The target is a KTSC domain-containing protein.

Target sequence: MSHEVYSDEDFQIVKRRDYIVIRKNHPYEFHSHFHKYSGARSLIKMFYKRIQPEDDYFNTAMKRVTTAEEFNNFVPQRRKQNYYNVNKGGKRR

Starting minibinder sequence: SDLEEVKRLLREAGFSEREVRAAASLAAPSPPDPEAVRGYSIAELRTLQRRAVRALRERGLSEEDVETVDEVMAVNIEDVAERRAAA

Folding the sequences together gives this model.
């Protein structure tokens, strides 16, 4: 059975086959999918910090849970210089 | 309802009421309650997590549900650590 695994003022996370971040009190298309719970929670954390994520996956996911006006008012995440460490075996999002 | 089942299984496994309250707060679908985890170090919370996950598995919670509880607790312990460091 799908069930809620997180809820706060603006978001819930529902677990089905993957983790679905859902923006509360917004049209139904405001949601994004993650393979890991930690990724889903990281997106929510970036939202409250009003960050445009630098990582392409998180950037796309943030656009799916914000209006264009909201997203454009967020602050671009500062580049950390570097390297991909990269490979990130845990890159499934 | 699912959280009440977790609490029941932990009580049956011999966890104290303080331990049940802390573990339930960490496993809840909400931000951790600071009062529920007061007095625990982060290392103690991670030990509590391991003990709780083992107990839930031994008492028949499905592997899928055990993994979910484990992931939720892990992230919530990180949140507690971050909030304490920021204070």
């Amino acid at each position: 059975m799908s069930h809620e695994v997180y809820s706060d003022e603006d978001f819930q996370i529902v677990k089905r086959r993957d983790y679905i971040v859902i923006r509360k009190n917004h049209p139904y298309e405001f949601h994004s999918h993650f393979h890991k719970y930690s990724g889903a929670r990281s997106l929510i954390k970036m939202f409250y910090k009003r960050i445009q994520p630098e990582d392409d996956y998180f950037n796309t996911a943030m656009k799916r849970v914000t209006t264009a006006e909201e997203f454009n008012n967020f602050v671009p995440q500062r580049r950390k210089q570097n390297y991909y460490n990269v490979n990130k075996g845990g890159k499934r999002r | 309802s699912d959280l009440e089942e977790v609490k029941r299984l932990l009580r049956e496994a011999g966890f104290s009421e303080r331990e049940v309250r802390a573990a339930a707060s960490l496993a809840a679908p909400s931000p951790p309650d600071p009062e529920a985890v007061r007095g625990y170090s982060i290392a103690e919370l991670r030990t509590l997590q391991r003990r709780a996950v083992r107990a839930l598995r031994e008492r028949g919670l499905s592997e899928e549900d055990v993994e979910t509880v484990d992931e939720v607790m892990a992230v919530n312990i990180e949140d507690v650590a971050e909030r304490r460091a920021a204070a």

All structures here, and the effect of every sequence change, are inferred from computer predictions rather than measured.

What happens when the starting binder receives the replacements D65E and D79S? The mutant is disfavored by the calculation. Asp79, on binder helix 4, forms salt bridges with the target's Arg41 and Lys45, whereas the short, neutral serine only grazes Arg41. Position 65 also gives up a faint contact with target His3. Lost charge pairing is a possible cause, but neither replacement is tested alone.

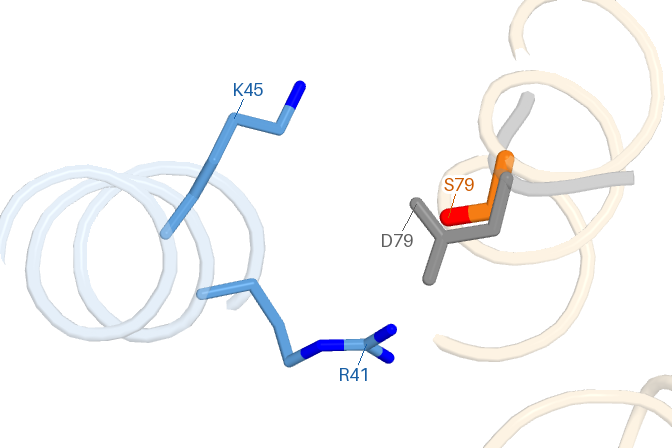
D79S beside target Arg41 and Lys45, with the old side chain gray, the new one orange and target residues blue. Each close-up shows one of several predicted models, with close polar atoms joined by dashes; the description keeps to bonds found in a majority of the models.

How does the starting design respond to T68V? The calculation favors this mutant, which becomes the incumbent, the design that subsequent mutants build on and are compared with. Thr68 on helix 4 only brushes target Val5, Lys15 and Tyr19, while valine packs against Lys15. Exchanging a hydroxyl for a methyl group may suit the hydrocarbon stretch of that lysine.

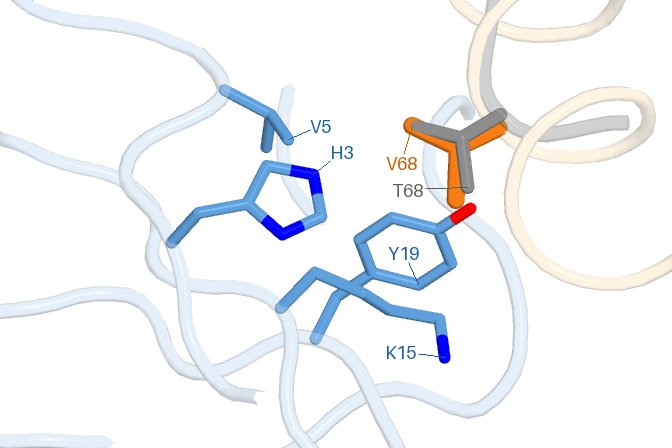
T68V with target His3, Val5, Lys15 and Tyr19.

What comes of combining A28Y with D65H? The pair is strongly disfavored. Tyr28 lacks alanine's light contact with target Val5, and the neighboring binder loop residue, Pro29, loses its packing on Val5 and its backbone hydrogen bond to target Ser7. The salt bridge from binder Glu82 to target Lys45 goes too. New contacts, from binder His65 and Glu64 to target Met1 and from Glu71 to target Lys36, apparently cannot compensate.

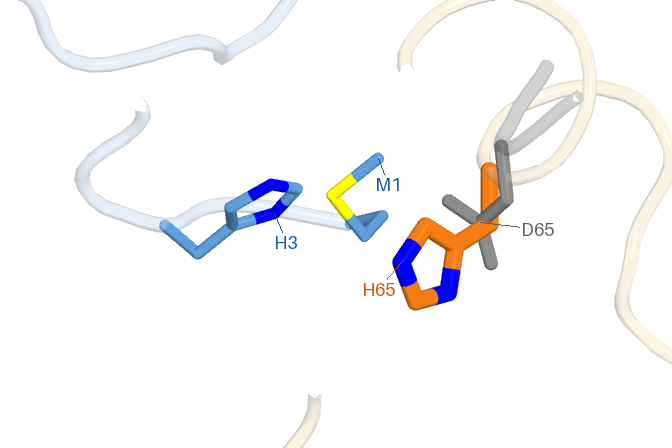
D65H near target Met1 and His3.

How does a mutant carrying D2H and A28L fare? It is heavily disfavored by the calculation. The original loop residues, Asp2 and Ala28, lightly touch target His3 and Val5, respectively. The mutant cannot be placed reliably on the target, so there are no new contacts to interpret. Both mutants that enlarge Ala28 suffer, suggesting limited room there, although each carries another replacement.

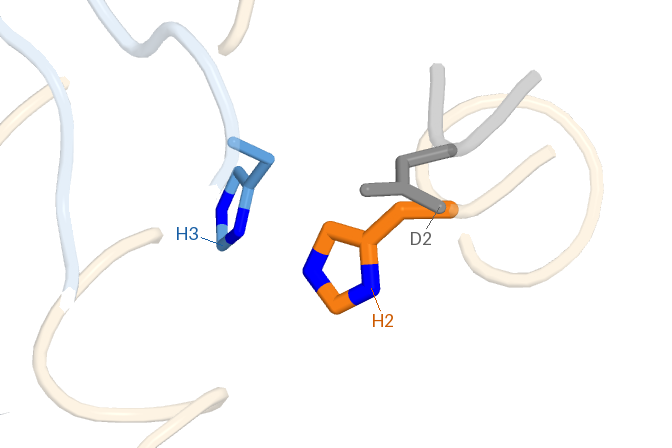
D2H beside target His3.

Does E44Q change the prediction? The calculation is indifferent, and the incumbent stays. Position 44 lies on binder helix 3, where neither glutamate nor glutamine keeps steady contact with the target.

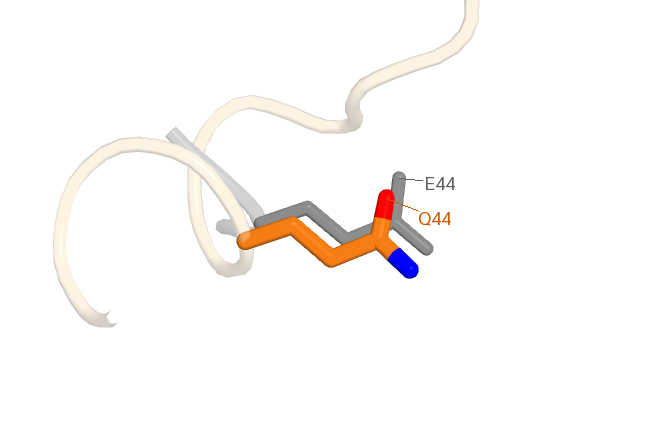
E44Q, with no target residue close enough to draw.

What is the effect of E64S on helix 4? The mutant comes out level with the incumbent and is not kept. Glu64 forms a salt bridge with target Lys15, and serine has no lasting contact, so that charge pair appears dispensable.

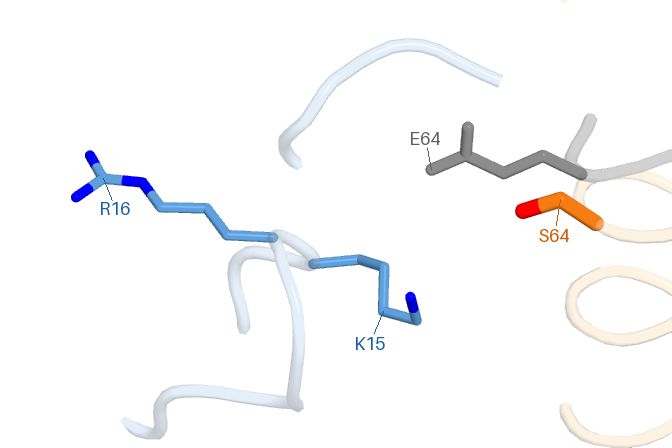
E64S with target Lys15 and Arg16.

Where do V68T and V75T together leave the design? It stands about where it did, and both valines stay. Thr68 returns to glancing contacts, Thr75 still rests on target Tyr37 and Arg41 but leaves Ser38, and binder Glu71 loses its hydrogen bond to target Tyr19. The contacts do not explain why undoing the earlier gain costs so little here.

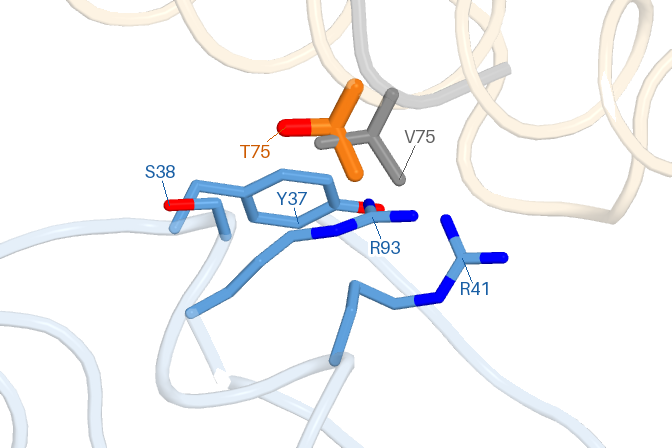
V75T among target Tyr37, Ser38, Arg41 and Arg93.

What follows from D2Q with V75Y? The mutant is neither favored nor disfavored, and is set aside. Gln2 grazes target His3 as aspartate does. Tyr75 keeps valine's packing on target Tyr37, Ser38 and Arg41 and adds a hydrogen bond to Lys45. Meanwhile, binder Asn76 loses its hydrogen bond to Arg41 and Asp79 its salt bridges, so gains and losses may cancel.

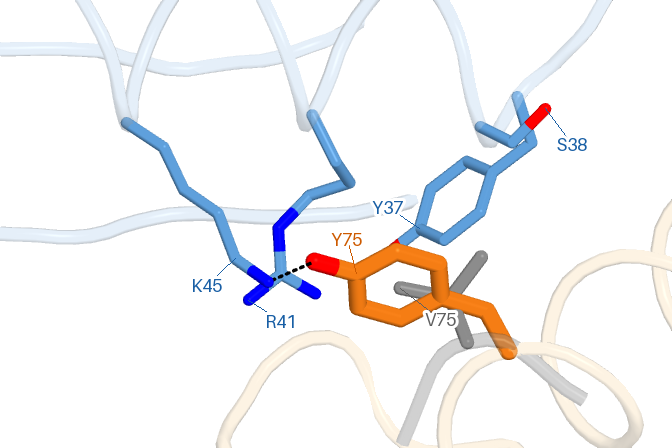
V75Y with target Tyr37, Ser38, Arg41 and Lys45.

And if D2Q is paired with P29S? The calculation has no real preference, so the incumbent remains. Gln2 now lies against target Ser2. Ser29 preserves proline's packing on target Val5 and Tyr6, adds Glu4, and retains the hydrogen bond to Ser7. That bond joins backbone to backbone, which may be why proline itself is not required.

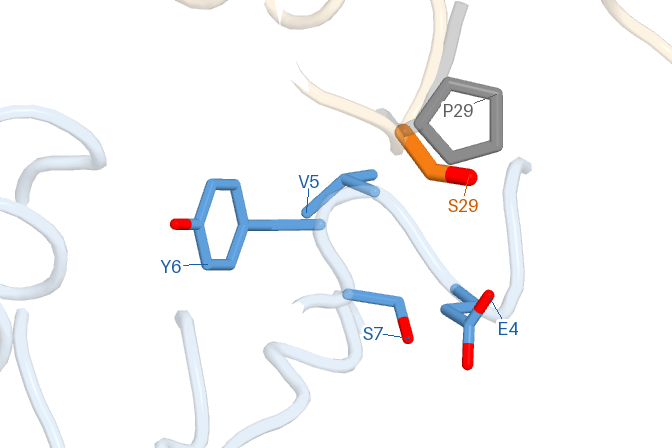
P29S alongside target Glu4, Val5, Tyr6 and Ser7.

How is E64W received? This replacement is disfavored by the calculation. Tryptophan trades the salt bridge with target Lys15 for packing against Met1 and Lys15. Since serine drops the same bridge without penalty, the bulky ring is a likelier cause than the missing charge.

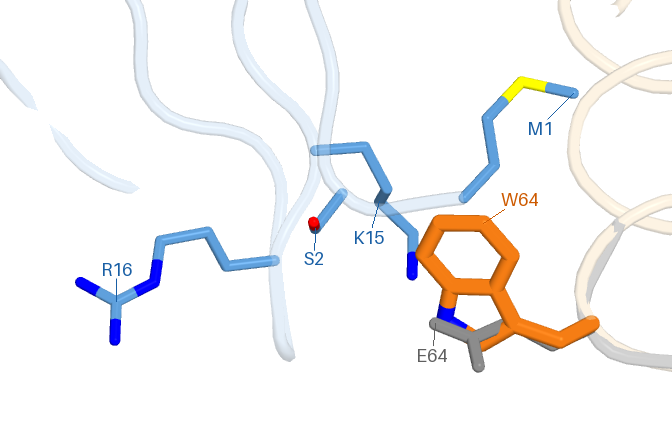
E64W near target Met1, Ser2, Lys15 and Arg16.

What do V75W and D79E do together? They are favored, and both pass into the new incumbent. Trp75 spreads across target Tyr37, Ser38 and Arg41 and reaches Lys45, while Glu79 holds no steady contact in place of aspartate's salt bridges. Binder Val68 gains packing on target Val5, and Asn76 loses its hydrogen bond to target Arg41. A broad ring plausibly suits this helical surface, but the gain cannot be assigned to either replacement.

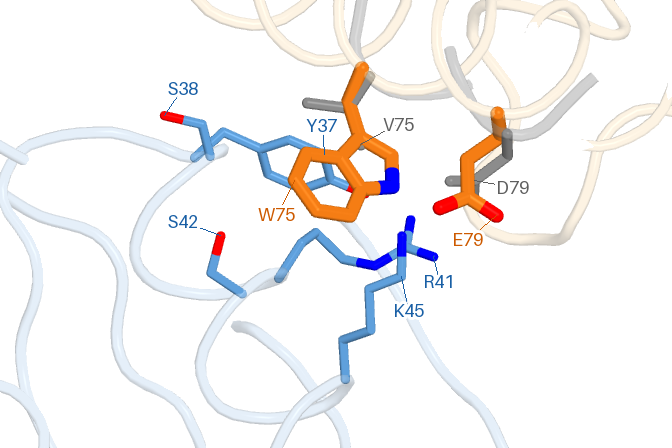
V75W and D79E with target Tyr37, Ser38, Arg41, Ser42 and Lys45.

What about E44Q with Q49R, both on helix 3? The calculation favors the mutant, and it takes over as incumbent. Neither position has a stable target contact before or after, so the contacts offer no explanation. E44Q alone makes no difference in an earlier design, which hints at a role for Arg49 without establishing one.

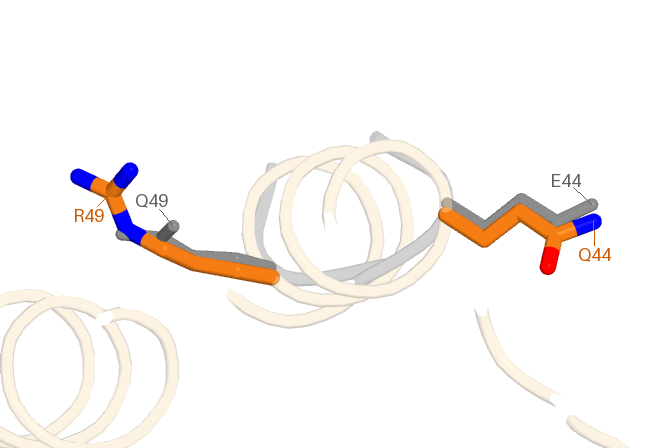
E44Q and Q49R, with no target residue within drawing range.

How does the incumbent respond to P29Y and N76Y? The result is disfavored. Tyr29 sits against target Glu4 and Val5 but lacks proline's contact with Tyr6 and its backbone bond to Ser7. Tyr76 hydrogen bonds to target Arg41, which Asn76 only skims, and binder Glu79, paired with target Lys45 in this incumbent, switches to Arg41. The loosened loop may be responsible, though the replacements are not separated.

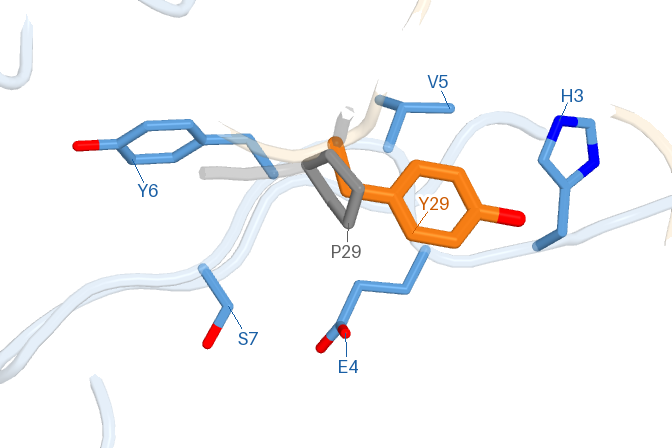
P29Y beside target His3, Glu4, Val5, Tyr6 and Ser7.

What is the outcome of V68I with W75D? This mutant is strongly disfavored by the calculation. Ile68 keeps valine's contacts with target Val5 and Lys15. Asp75 still meets target Tyr37, Ser38 and Arg41, and both it and Glu79 gain salt bridges to Arg41, while binder Glu82 loses its bridge to target Lys45. Stripping water from a carboxylate at a packing site may cost more than the bridges repay, although isoleucine could share the blame.

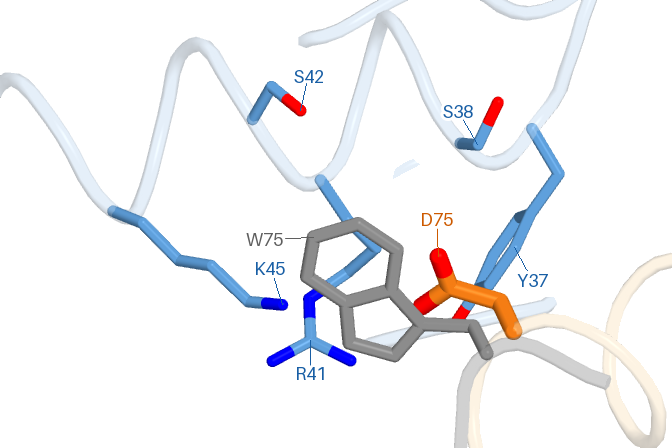
W75D among target Tyr37, Ser38, Arg41, Ser42 and Lys45.

What does E71L do by itself? The calculation disfavors it by a wide margin. Glu71 on helix 4 lies against target Tyr19 and Tyr37, hydrogen bonding to Tyr19 and to the backbone of Tyr37. The leucine side chain cannot form such bonds and retains only the Tyr37 packing. This site seems to need a polar partner, and a regained bond from binder Asn76 to target Arg41 does not make up the loss.

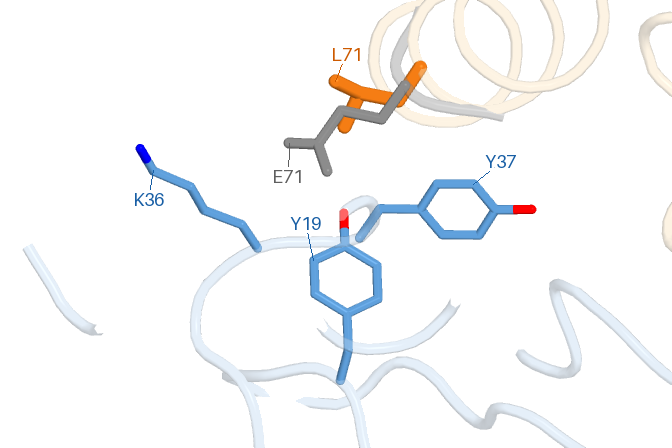
E71L with target Tyr19, Lys36 and Tyr37.

How does E71L behave alongside P29K? This combination is also heavily disfavored. Lys29 keeps the backbone bond to target Ser7, packs against Glu4 and Val5, and hydrogen bonds to the Glu4 backbone. Binder Trp75 picks up target Ser42, while Val68 slips off target Lys15. Leu71 again lacks glutamate's hydrogen bonds, which probably dominates the result.

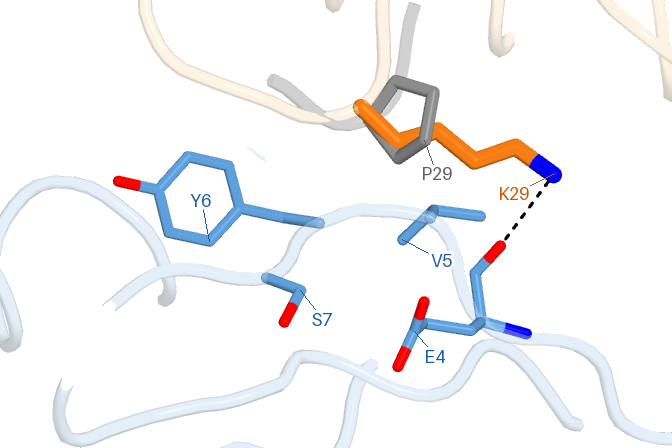
P29K near target Glu4, Val5, Tyr6 and Ser7.

What happens with the reversal W75V? The mutant roughly ties with the incumbent, which keeps its tryptophan. Valine covers the same target Tyr37, Ser38 and Arg41 and also meets Tyr84. Binder Pro31, Asn76 and Glu79 gain contacts with target Tyr6, Arg41 and Tyr84, respectively, while Val68 loses target Val5. The large ring thus appears unnecessary in this background.

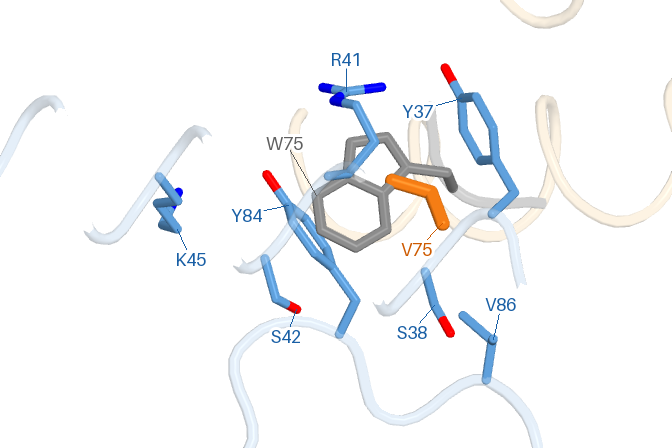
W75V with target Tyr37, Ser38, Arg41, Ser42, Lys45, Tyr84 and Val86.

How does E5L on binder helix 1 fare? It leaves the prediction essentially unchanged and is not adopted. Neither side chain engages the target in any lasting way.

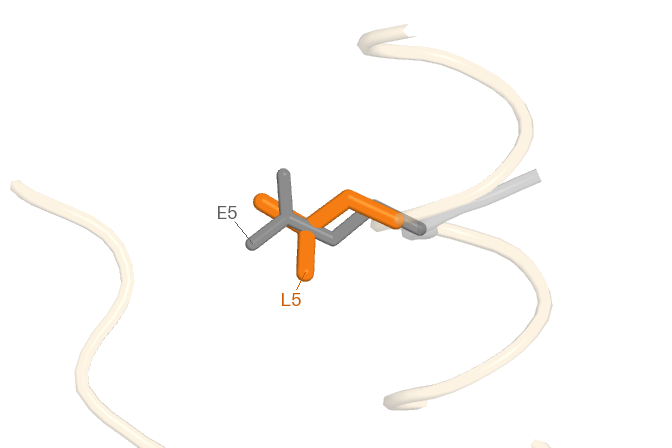
E5L, with no target residue near enough to show.

What results from E64R with E71D? The pair is disfavored by the calculation. Arg64 hydrogen bonds to the backbone of target Lys15 and Arg16, but places a positive charge near Lys15 where the incumbent has a salt bridge. The shorter Asp71 keeps the bond to target Tyr19 and the packing on Tyr37, yet loses the Tyr19 packing and the Tyr37 backbone bond. Repulsion, reduced reach or both could be responsible.

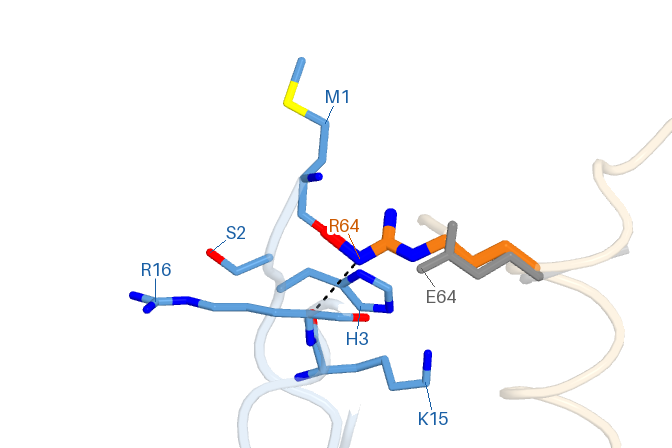
E64R beside target Met1, Ser2, His3, Lys15 and Arg16.

The best design overall carries E44Q, Q49R, T68V, V75W and D79E. The calculation strongly favors it over the start and models its interface with confidence.

Final sequence: SDLEEVKRLLREAGFSEREVRAAASLAAPSPPDPEAVRGYSIAQLRTLRRRAVRALRERGLSEEDVEVVDEVMAWNIEEVAERRAAA

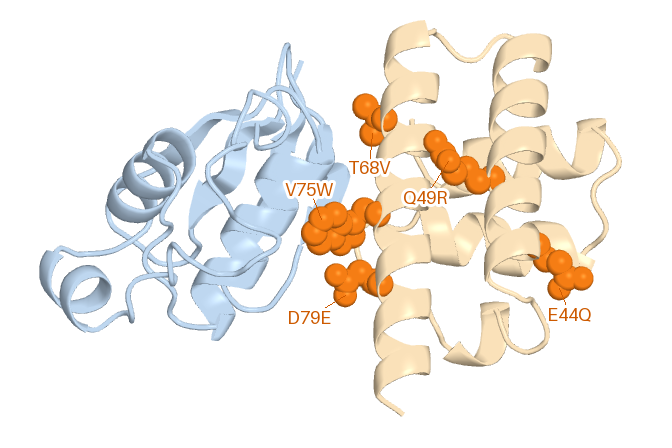
The final complex, with the target pale blue, the binder pale orange and side chains that differ from the start as orange spheres.

Against this target, the predictions favor an interface carried by binder helix 4 and the loop around position 29. The clearest preference is for glutamate at 71, which has the length and polarity to bond with both target Tyr19 and the Tyr37 backbone. Beside it, binder Val68 packs against target Val5 and Lys15, and Val72 against target Tyr37. Position 75 suits an uncharged side chain lying on target Tyr37 and Arg41, with valine, tyrosine and tryptophan all accepted. At 29, proline or serine preserves the packing on target Val5 and Tyr6 and the backbone bond to Ser7.

The favored design also presents acidic residues at 79 and 82 to target Lys45, although individual salt bridges are an unreliable guide and the one from binder Glu64 can be spared. Gln44 and Arg49 are favored together without any steady target contact. The predictions argue against leucine at 71 and tryptophan at 64. Less certainly, because the evidence comes from paired replacements, they also discourage large residues at 28, tyrosine at 29, arginine at 64, aspartate at 71 or 75, and serine at 79.